# Nanobody mutations at an interface with acetolactate synthase

The target is acetolactate synthase from Rhodobacterales.

Target sequence: MARAGEGRLRRAPARLGASLAVALASGAAAAGAQEMPAVPPALPSGQQVVPLDMALERQGDGQVWLVLRYLAPRIARETGDLGFDDVIADLDALCAGPGLVAAAQAEATGPAPDQIVVTLMDRPVPRGATDPGATLFIEAYIPGPEGCTWP

Starting nanobody, numbered sequentially along the chain: QVQLVESGGGSAQPGGSLRLSCAVSGSRRGILLMGWFRQAPGKQRELVARIITIGGTINYADSVKGRFTISRDNGWNTVYLQSNSLKPEDSAVYYCNVGRDFSIDDEEYNYWGQGTQVTVSS

Computed backbone of the complex, before any changes:
């Protein structure tokens, strides 16, 4: 004998689809270490750096900067052995390698960055914060077909 | 290694304006901080305004907020201080400062201009 008791109170599963669409639309401000292009295996100073994050940052003059941030324990003032002159070529290499790759990725989904900014930090410093105990070394570049040039 | 030359100082009436400029030349790679300090006779040098190049954070002394504006050009060659609504208390020597590190006491990574006098009549 057939049963008449098939449940007809199954509600719409449509909620799940809407949630996924909203999450994809909102995730553009910054990217974590896993989304960053690979660091060259040998930097000129011999140090190893750890990718932290990257972001597109609009400046007050309307320029768009692609900022890549790396942890570099050897630049710490108290415990490290590398100063700015020791790592300026590392900054150049990080722009020329992962910096240009990330700029090309940004161009695939929006306007090309006007500048690439490479940052080495001995410890994580929040964006826009100051930490007098931290060492940060930075450089800005204009990306182009012939590589990274200093502005 | 880095050379800083201030300009735009001089005399002003109370309520007047001056625009200070600091030309940055030499080995300008890796600048993290750009700013203005001032020192009145018998007082310690004090921060007036500072830009942190990463993120663009600007800090002002409470005594100048709403009256002074710091800015810079895109190439990091010049930093400006637009000084409006001037008061006699703003009279001081104004110094440009550029740093490659957050520590302003580190002479290796911090550079100072010669200073430019600002005098606001009483």
């Amino acid at each position: 004998m057939a049963r008449a008791g098939e449940g007809r109170l199954r509600r719409a599963p449509a909620r799940l689809g809407a949630s996924l669409a909203v999450a994809l639309a909102s995730g553009a401000a910054a990217a974590g270490a896993q989304e960053m292009p690979a660091v060259p295996p040998a930097l000129p100073s011999g140090q190893q750096v750890v990718p932290l994050d990257m972001a597109l940052e609009r400046q007050g003059d309307g320029q768009v900067w692609l900022v890549l941030r790396y942890l570099a324990p050897r630049i710490a003032r108290e415990t490290g052995d590398l100063g700015f002159d020791d790592v300026i070529a590392d900054l150049d290499a990080l722009c020329a390698g992962p910096g240009l790759v990330a700029a090309a990725q940004a161009e695939a989904t929006g306007p090309a960055p006007d500048q690439i900014v490479v940052t080495l930090m001995d410890r994580p410093v929040p964006r826009g914060a100051t930490d007098p105990g931290a060492t940060l070394f930075i450089e800005a570049y204009i990306p182009g077909p012939e590589g990274c040039t200093w502005p | 290694q880095v050379q800083l030359v201030e300009s735009g100082g001089g005399s002003a009436q109370p309520g007047g304006s001056l625009r200070l400029s600091c030309a940055v030349s030499g080995s300008r790679r890796g600048i993290l901080l750009m700013g203005w300090f001032r020192q009145a006779p018998g007082k310690q040098r004090e921060l007036v305004a500072r830009i942190i190049t990463i993120g663009g954070t600007i800090n002002y002394a409470d005594s100048v907020k709403g009256r002074f504006t710091i800015s810079r050009d895109n190439g990091w060659n010049t930093v400006y201080l637009q000084s409006n609504s001037l008061k006699p208390e703003d009279s001081a020597v104004y110094y440009c400062n550029v740093g490659r590190d957050f520590s302003i006491d580190d002479e290796e990574y911090n550079y100072w201009g010669q200073g430019t006098q600002v005098t606001v009549s009483s």

All structures and binding outcomes here are computed predictions, not measurements.

## 1. Design with R28F, R29L and L32F

With R28F, R29L and L32F included, the binder is predicted to underperform its parent, the starting nanobody. No reliable pose emerges. In the parent, binder Arg29 in CDR1 forms salt bridges with target Asp92 and Glu139, hydrogen-bonds to Tyr141, and lies against Phe84, Ile88 and Trp150. Leucine cannot supply those polar bonds, although either new phenylalanine may also contribute to the loss.

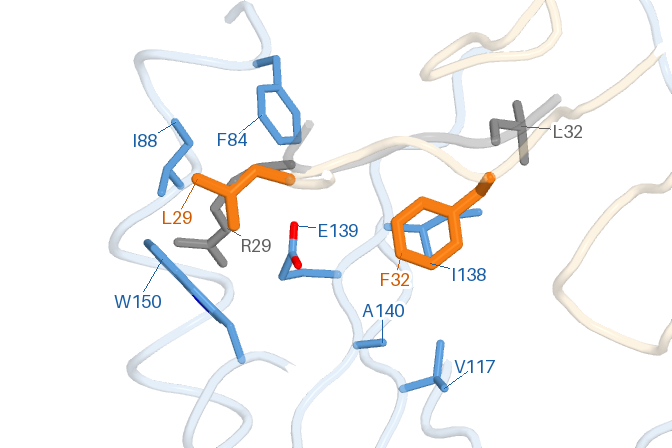
R29L and L32F, with old side chains in gray, new ones in orange, and target residues including Phe84, Ile138 and Glu139 in blue. In every panel, a dashed line is a polar contact in that particular model; the discussion ignores those that don't recur across predictions.

## 2. Design with F102Y

F102Y leaves predicted binding essentially unchanged and is not carried forward. At this CDR3 position, both rings rest against target Thr130, Asp131 and Leu136. The added hydroxyl gains no hydrogen bond, suggesting that the shared aromatic ring does the work.

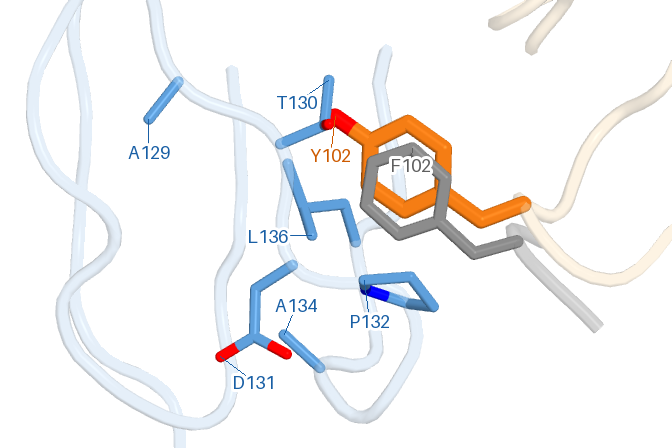
F102Y beside target Thr130, Asp131 and Leu136.

## 3. Design with R28T, D101T and S103N

Carrying R28T, D101T and S103N, the binder is now predicted to bind far more readily, and it becomes the parent. Binder Arg28 gives up its packing on target Trp150, and Asp101 its salt bridge to target Arg77. The new Thr28, Thr101 and Asn103 only graze target Trp150, Phe137 and Pro132, respectively.

The pose shifts, however. In CDR3, Asp106 and Glu108 now form salt bridges with target Arg77 and binder Tyr109 leans on it, while framework Trp76 leaves target Trp65. The gain may come from this rearrangement, but no single mutation can be credited.

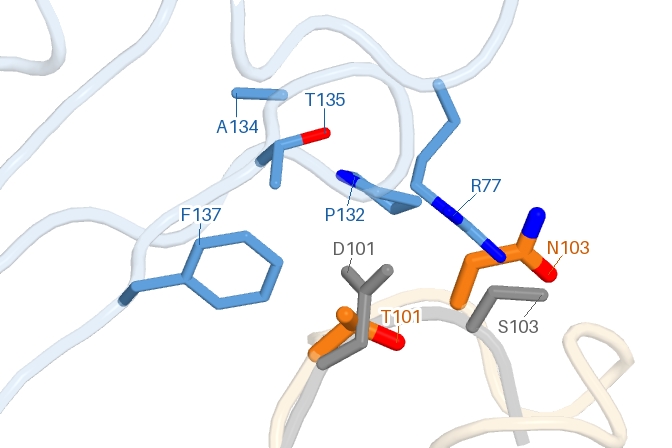
D101T and S103N near target Arg77, Pro132 and Phe137.

## 4. Design with R29T

As long as R29T is included, the binder is expected to fall far short of the parent. The complex cannot be modeled with confidence. Threonine is short and neutral, so it probably can neither span target Phe84, Ile88 and Trp150 nor replace the salt bridges to Asp92 and Glu139.

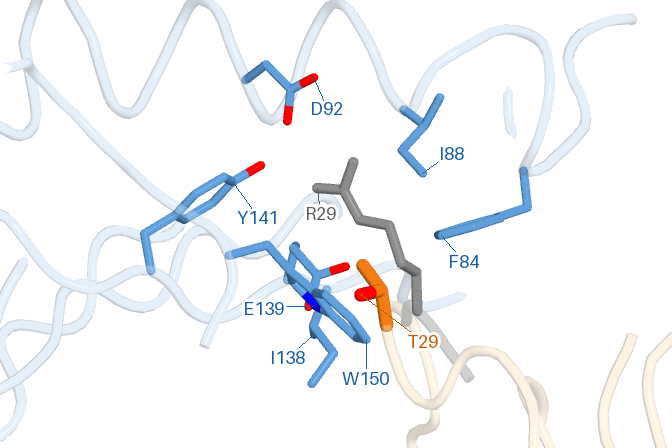
R29T laid onto the parent's pose, with target Phe84, Asp92, Glu139 and Trp150.

## 5. Design with E108S

E108S greatly weakens predicted binding. Binder Glu108 pairs with target Arg77, whereas serine finds no lasting partner. The pose shifts, and neighboring binder Tyr109 loses its packing on target Arg77 and Phe84 and its hydrogen bond to the Phe84 backbone. The damage may therefore owe more to displacing the tyrosine than to the salt bridge alone.

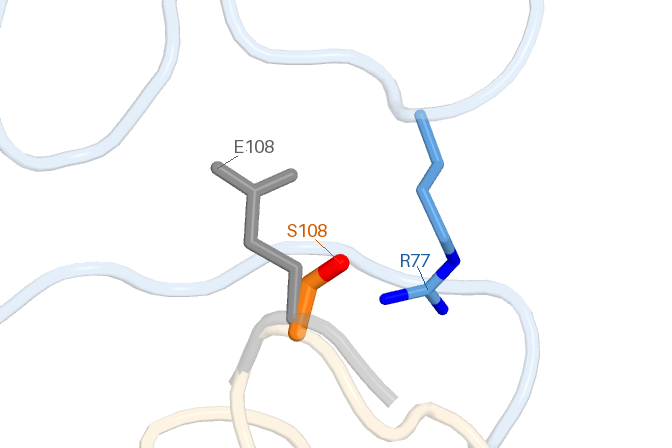
E108S beside target Arg77.

## 6. Design with G30P, R100P and T101I

With G30P, R100P and T101I, the binder is predicted to bind much less readily. Its placement on the target is uncertain. In the parent, the backbone of binder Gly30 hydrogen-bonds to target Glu139, and binder Arg100 rests on target Phe84. Proline restricts the backbone and lacks an amide hydrogen, so it could distort either loop, though the three effects are not separated.

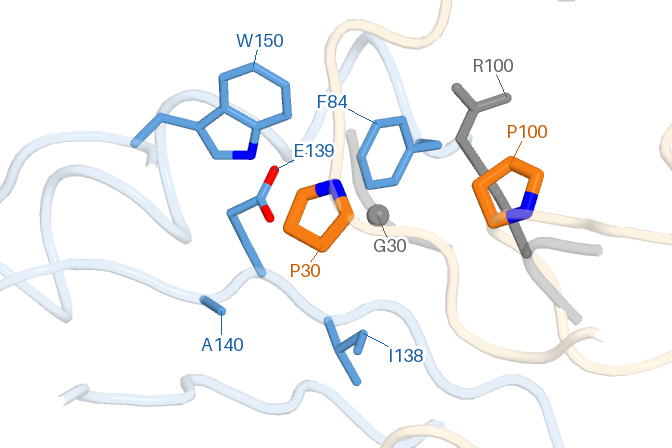
G30P and R100P laid onto the parent's pose, near target Phe84, Glu139 and Trp150.

## 7. Design with T28D, R100G and Y109L

When T28D, R100G and Y109L are included, the binder is expected to trail the parent by a wide margin. No dependable pose is found. Binder Arg100 and Tyr109 both cover target Phe84 in the parent, and removing one side chain while shrinking the other plausibly strips that cover. A cost from the new charge at binder position 28 cannot be excluded.

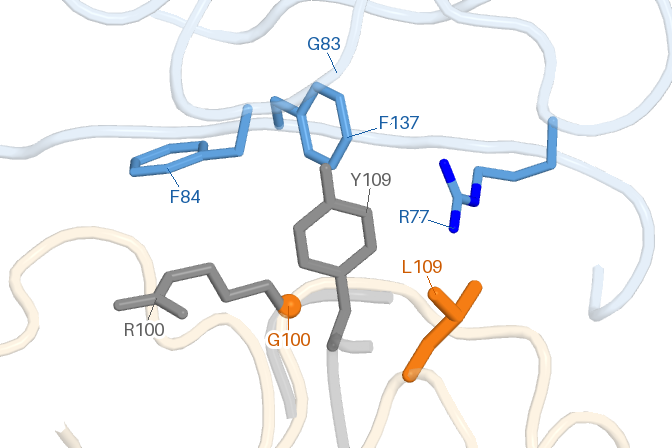
Y109L and R100G laid onto the parent's pose, near target Arg77, Phe84 and Phe137.

## 8. Design with I54L

I54L strengthens predicted binding, and this design becomes the parent. In CDR2, Ile54 packs only against target Ile138. In a shifted pose, Leu54 also reaches target Trp65, Val117, Glu139 and Ala140, and its backbone hydrogen-bonds to Arg127. The two side chains are equal in size, but leucine branches farther from the backbone, which apparently suits this largely hydrophobic strand surface.

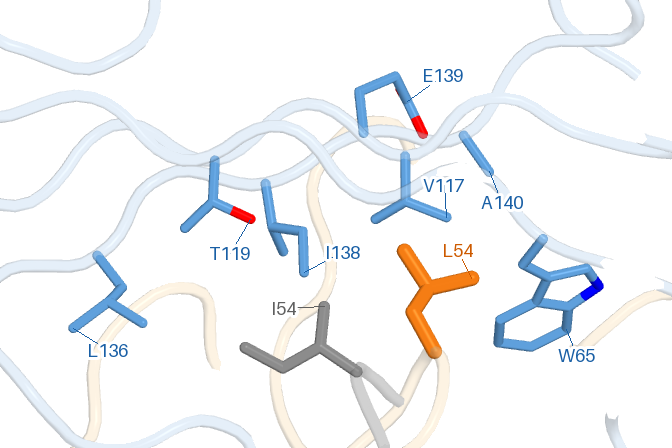
I54L among target Trp65, Val117, Ile138 and Ala140.

## 9. Design with G99A, T101N and N103D

Bearing G99A, T101N and N103D, the binder is predicted to bind about as before, so the parent stays. In CDR3, position 99 still has no steady partner, while Asn101 and Asp103 only brush target Arg77. Binder Asp106 and Glu108 lose their salt bridges to Arg77, and Tyr109 no longer packs against it. The contacts do not explain why these losses are tolerated.

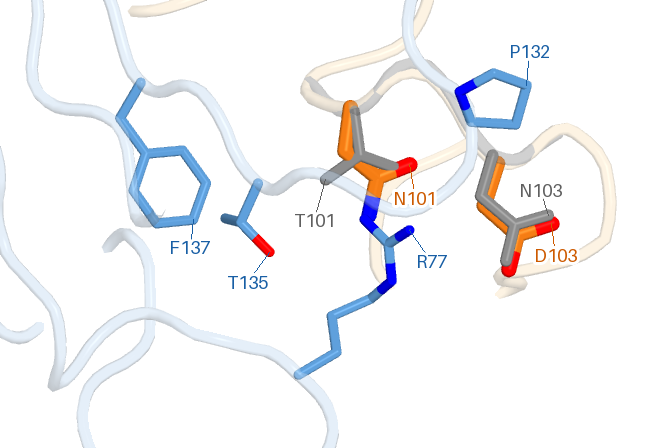
N103D and T101N near target Arg77, Pro132 and Phe137.

## 10. Design with R50N, L54H and G55N

With R50N, L54H and G55N in CDR2, the binder is predicted to underperform the parent. The pose shifts, and of the broad contacts made by binder Leu54, histidine keeps only target Ile138. Binder Asn50 loses a faint contact with target Thr130, and Asn55 merely skims the surface. A polar ring may fit the hydrophobic patch poorly, but L54H is not tested alone.

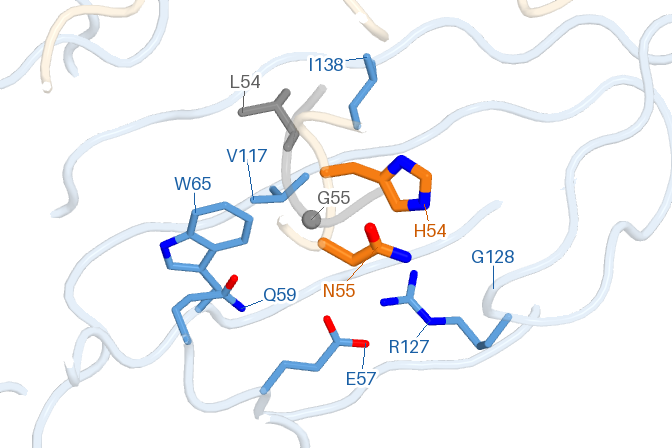
L54H and G55N near target Trp65, Val117, Arg127 and Ile138.

## 11. Design with R29H, L32Y and Y109W

Together, R29H, L32Y and Y109W weaken predicted binding. Binder His29 still lies against target Phe84, Ile88 and Trp150, but makes none of arginine's polar bonds. Binder Trp109 covers target Gly83, Phe84 and Phe137, yet loses Arg77 and the hydrogen bond to Phe84. Binder Tyr32 keeps target Ile138 and trades packing on Leu136 for a bond to its backbone. The lost polar bonds plausibly outweigh that addition.

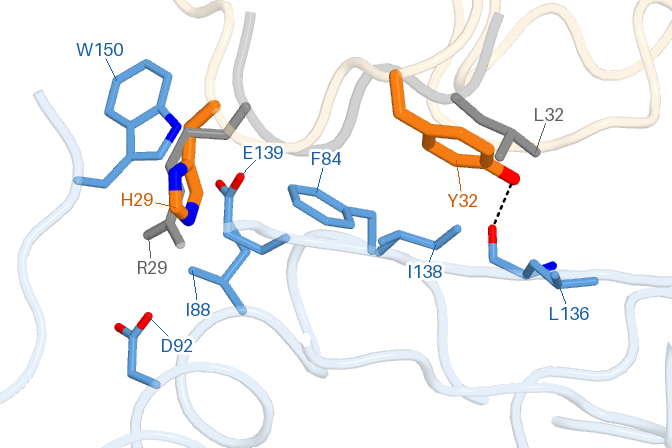
R29H and L32Y with target Asp92, Leu136, Ile138 and Glu139.

## 12. Design with T28D, G30T and F102V

Given T28D, G30T and F102V, the binder is predicted to bind far less readily. Binder Phe102 spans target Ala129, Thr130, Asp131 and Leu136, whereas valine reaches only Leu136. Binder Asp28 stays peripheral, and Thr30 adds hydrogen bonds to target Glu139 and Trp150.

As the pose shifts, binder Arg29 loses its bond to target Tyr141 and its packing on Glu139 and Trp150. Target Asp85 gains a hydrogen bond from binder Tyr109 but also lies near the like-charged binder Glu108. The new bonds seem unable to offset the lost packing and possible repulsion.

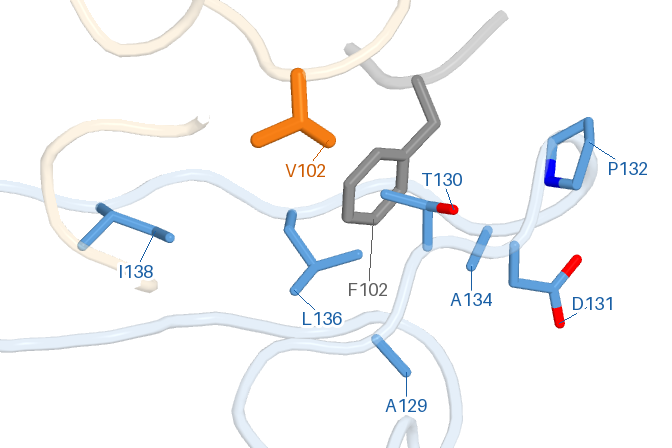
F102V beside target Ala129, Thr130, Asp131 and Leu136.

## 13. Design with Y109F

As long as it carries Y109F, the binder is expected to bind less well than the parent. The ring still meets target Arg77 and Phe137, but both the packing on Phe84 and the hydrogen bond to its backbone disappear. Because only a hydroxyl is removed, that group probably anchors the ring against Phe84.

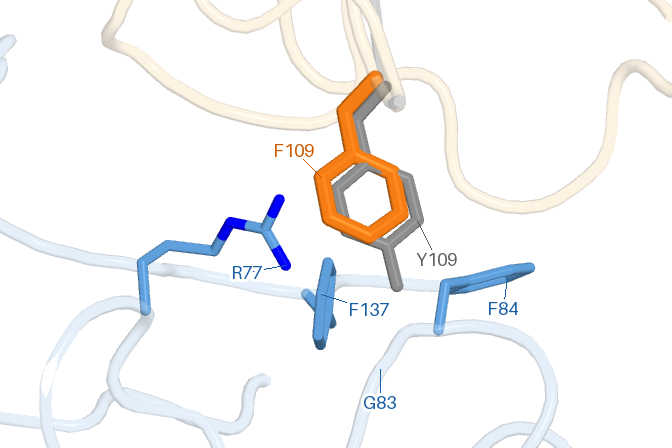
Y109F with target Arg77, Gly83, Phe84 and Phe137.

## 14. Design with L32K

L32K sharply weakens predicted binding. The variant has no trustworthy pose. In the parent, CDR1 Leu32 sits on target Leu136 and Ile138, so lysine would likely bring a charge onto a nonpolar surface that cannot compensate for its loss of water.

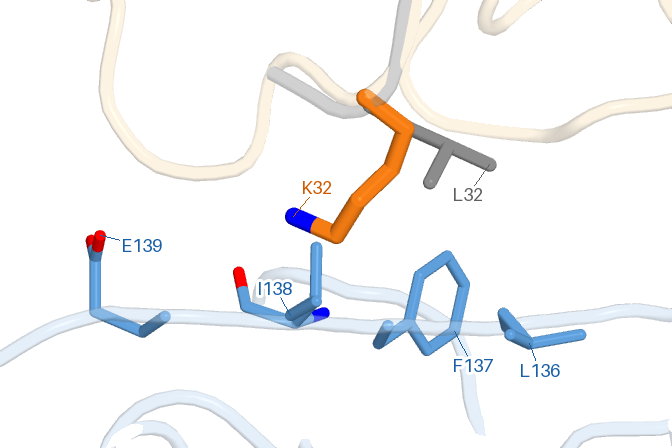
L32K laid onto the parent's pose, beside target Leu136 and Ile138.

## 15. Design with I104V

With I104V, the binder is predicted to bind much as before, and the parent is retained. Neither residue at this CDR3 position makes lasting contact with the target, which is consistent with a small trim having little effect.

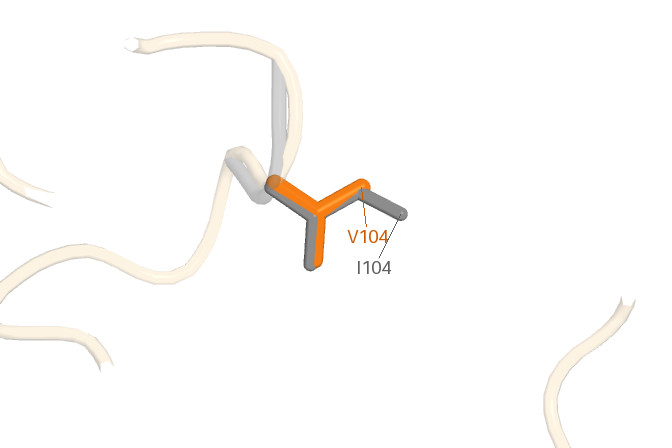
I104V, with no target residue close enough to be drawn.

## 16. Design with R29K

When R29K is included, the binder is expected to fall well behind the parent, a large loss for a conservative exchange. Lysine keeps the packing and the salt bridge to target Asp92, but loses the bridge to Glu139 and the hydrogen bond to Tyr141. The pose shifts, and binder Leu54 gains target Val67 while losing Arg127, Ile138 and Ala140. Charge alone appears insufficient: arginine's broad guanidinium group can engage several partners at once, which may orient the whole binder.

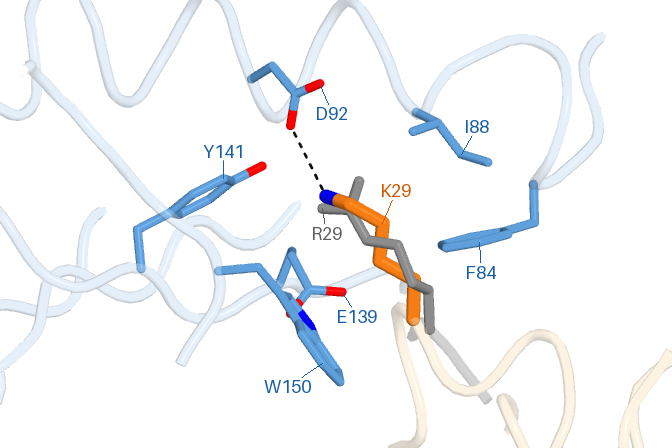
R29K with target Asp92, Glu139, Tyr141 and Trp150.

## 17. Design with D106N

D106N greatly weakens predicted binding. The neutral amide cannot keep the salt bridge to target Arg77, and binder Glu108 and Tyr109 also release that residue, while binder Ile52 gains target Thr130. The charge may help organize CDR3. However, design 9 loses the same contacts at no clear cost, so they do not explain the size of this drop.

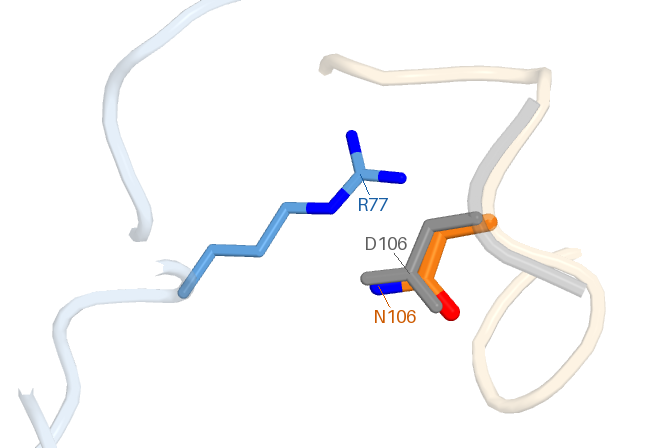
D106N beside target Arg77.

## 18. Design with L54F, D106N and Y109W

Carrying L54F, D106N and Y109W, the binder is predicted to bind far less readily. In a shifted pose, binder Phe54 keeps leucine's contacts except target Glu139. Binder Asn106 and Trp109 both lose target Arg77, and Trp109 lacks the hydrogen bond to target Phe84. Since D106N alone causes a large loss, this design says little about phenylalanine at position 54.

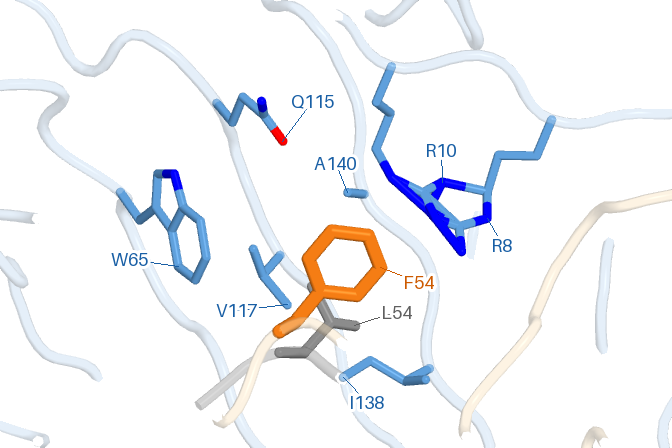
L54F, with the parent laid onto the new pose, near target Trp65, Val117, Ile138 and Ala140.

## Final design and target preferences

Design 8 is the best overall, combining R28T, I54L, D101T and S103N. It is predicted to bind far better than the starting nanobody, and its interface is modeled with moderate confidence.

Final sequence: QVQLVESGGGSAQPGGSLRLSCAVSGSTRGILLMGWFRQAPGKQRELVARIITLGGTINYADSVKGRFTISRDNGWNTVYLQSNSLKPEDSAVYYCNVGRTFNIDDEEYNYWGQGTQVTVSS

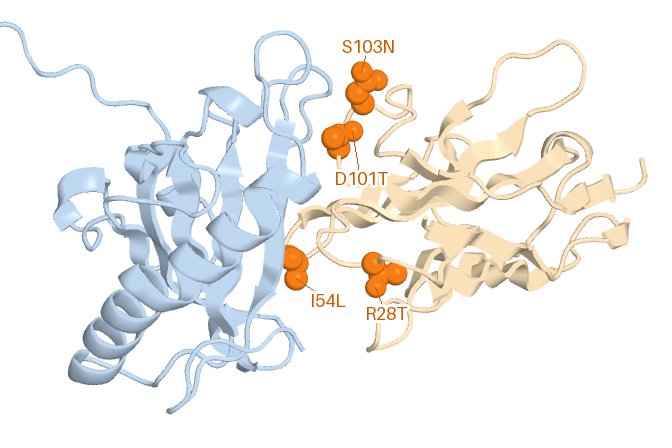
The final complex, with the target in pale blue, the binder in pale orange and side chains that differ from the start as orange spheres.

In CDR1, the predictions favor Arg29, which joins target Asp92, Glu139 and Tyr141 while packing among hydrophobic residues. They also favor nonpolar Leu32 over target Leu136 and Ile138 and, in CDR2, Leu54 across target Trp65, Val117, Ile138 and Ala140. In CDR3, they favor acidic residues at 106 and 108 facing target Arg77, and Tyr109 with its hydrogen bond to the backbone of target Phe84. Phenylalanine and tyrosine serve about equally at binder position 102.

The changes to avoid in the binder are replacing Arg29, even with lysine, placing lysine at 32, neutralizing 106 or 108, and removing the Tyr109 hydroxyl. Keeping Gly30, Arg100 and an aromatic ring at 102 also looks prudent, although that evidence comes only from combined mutations.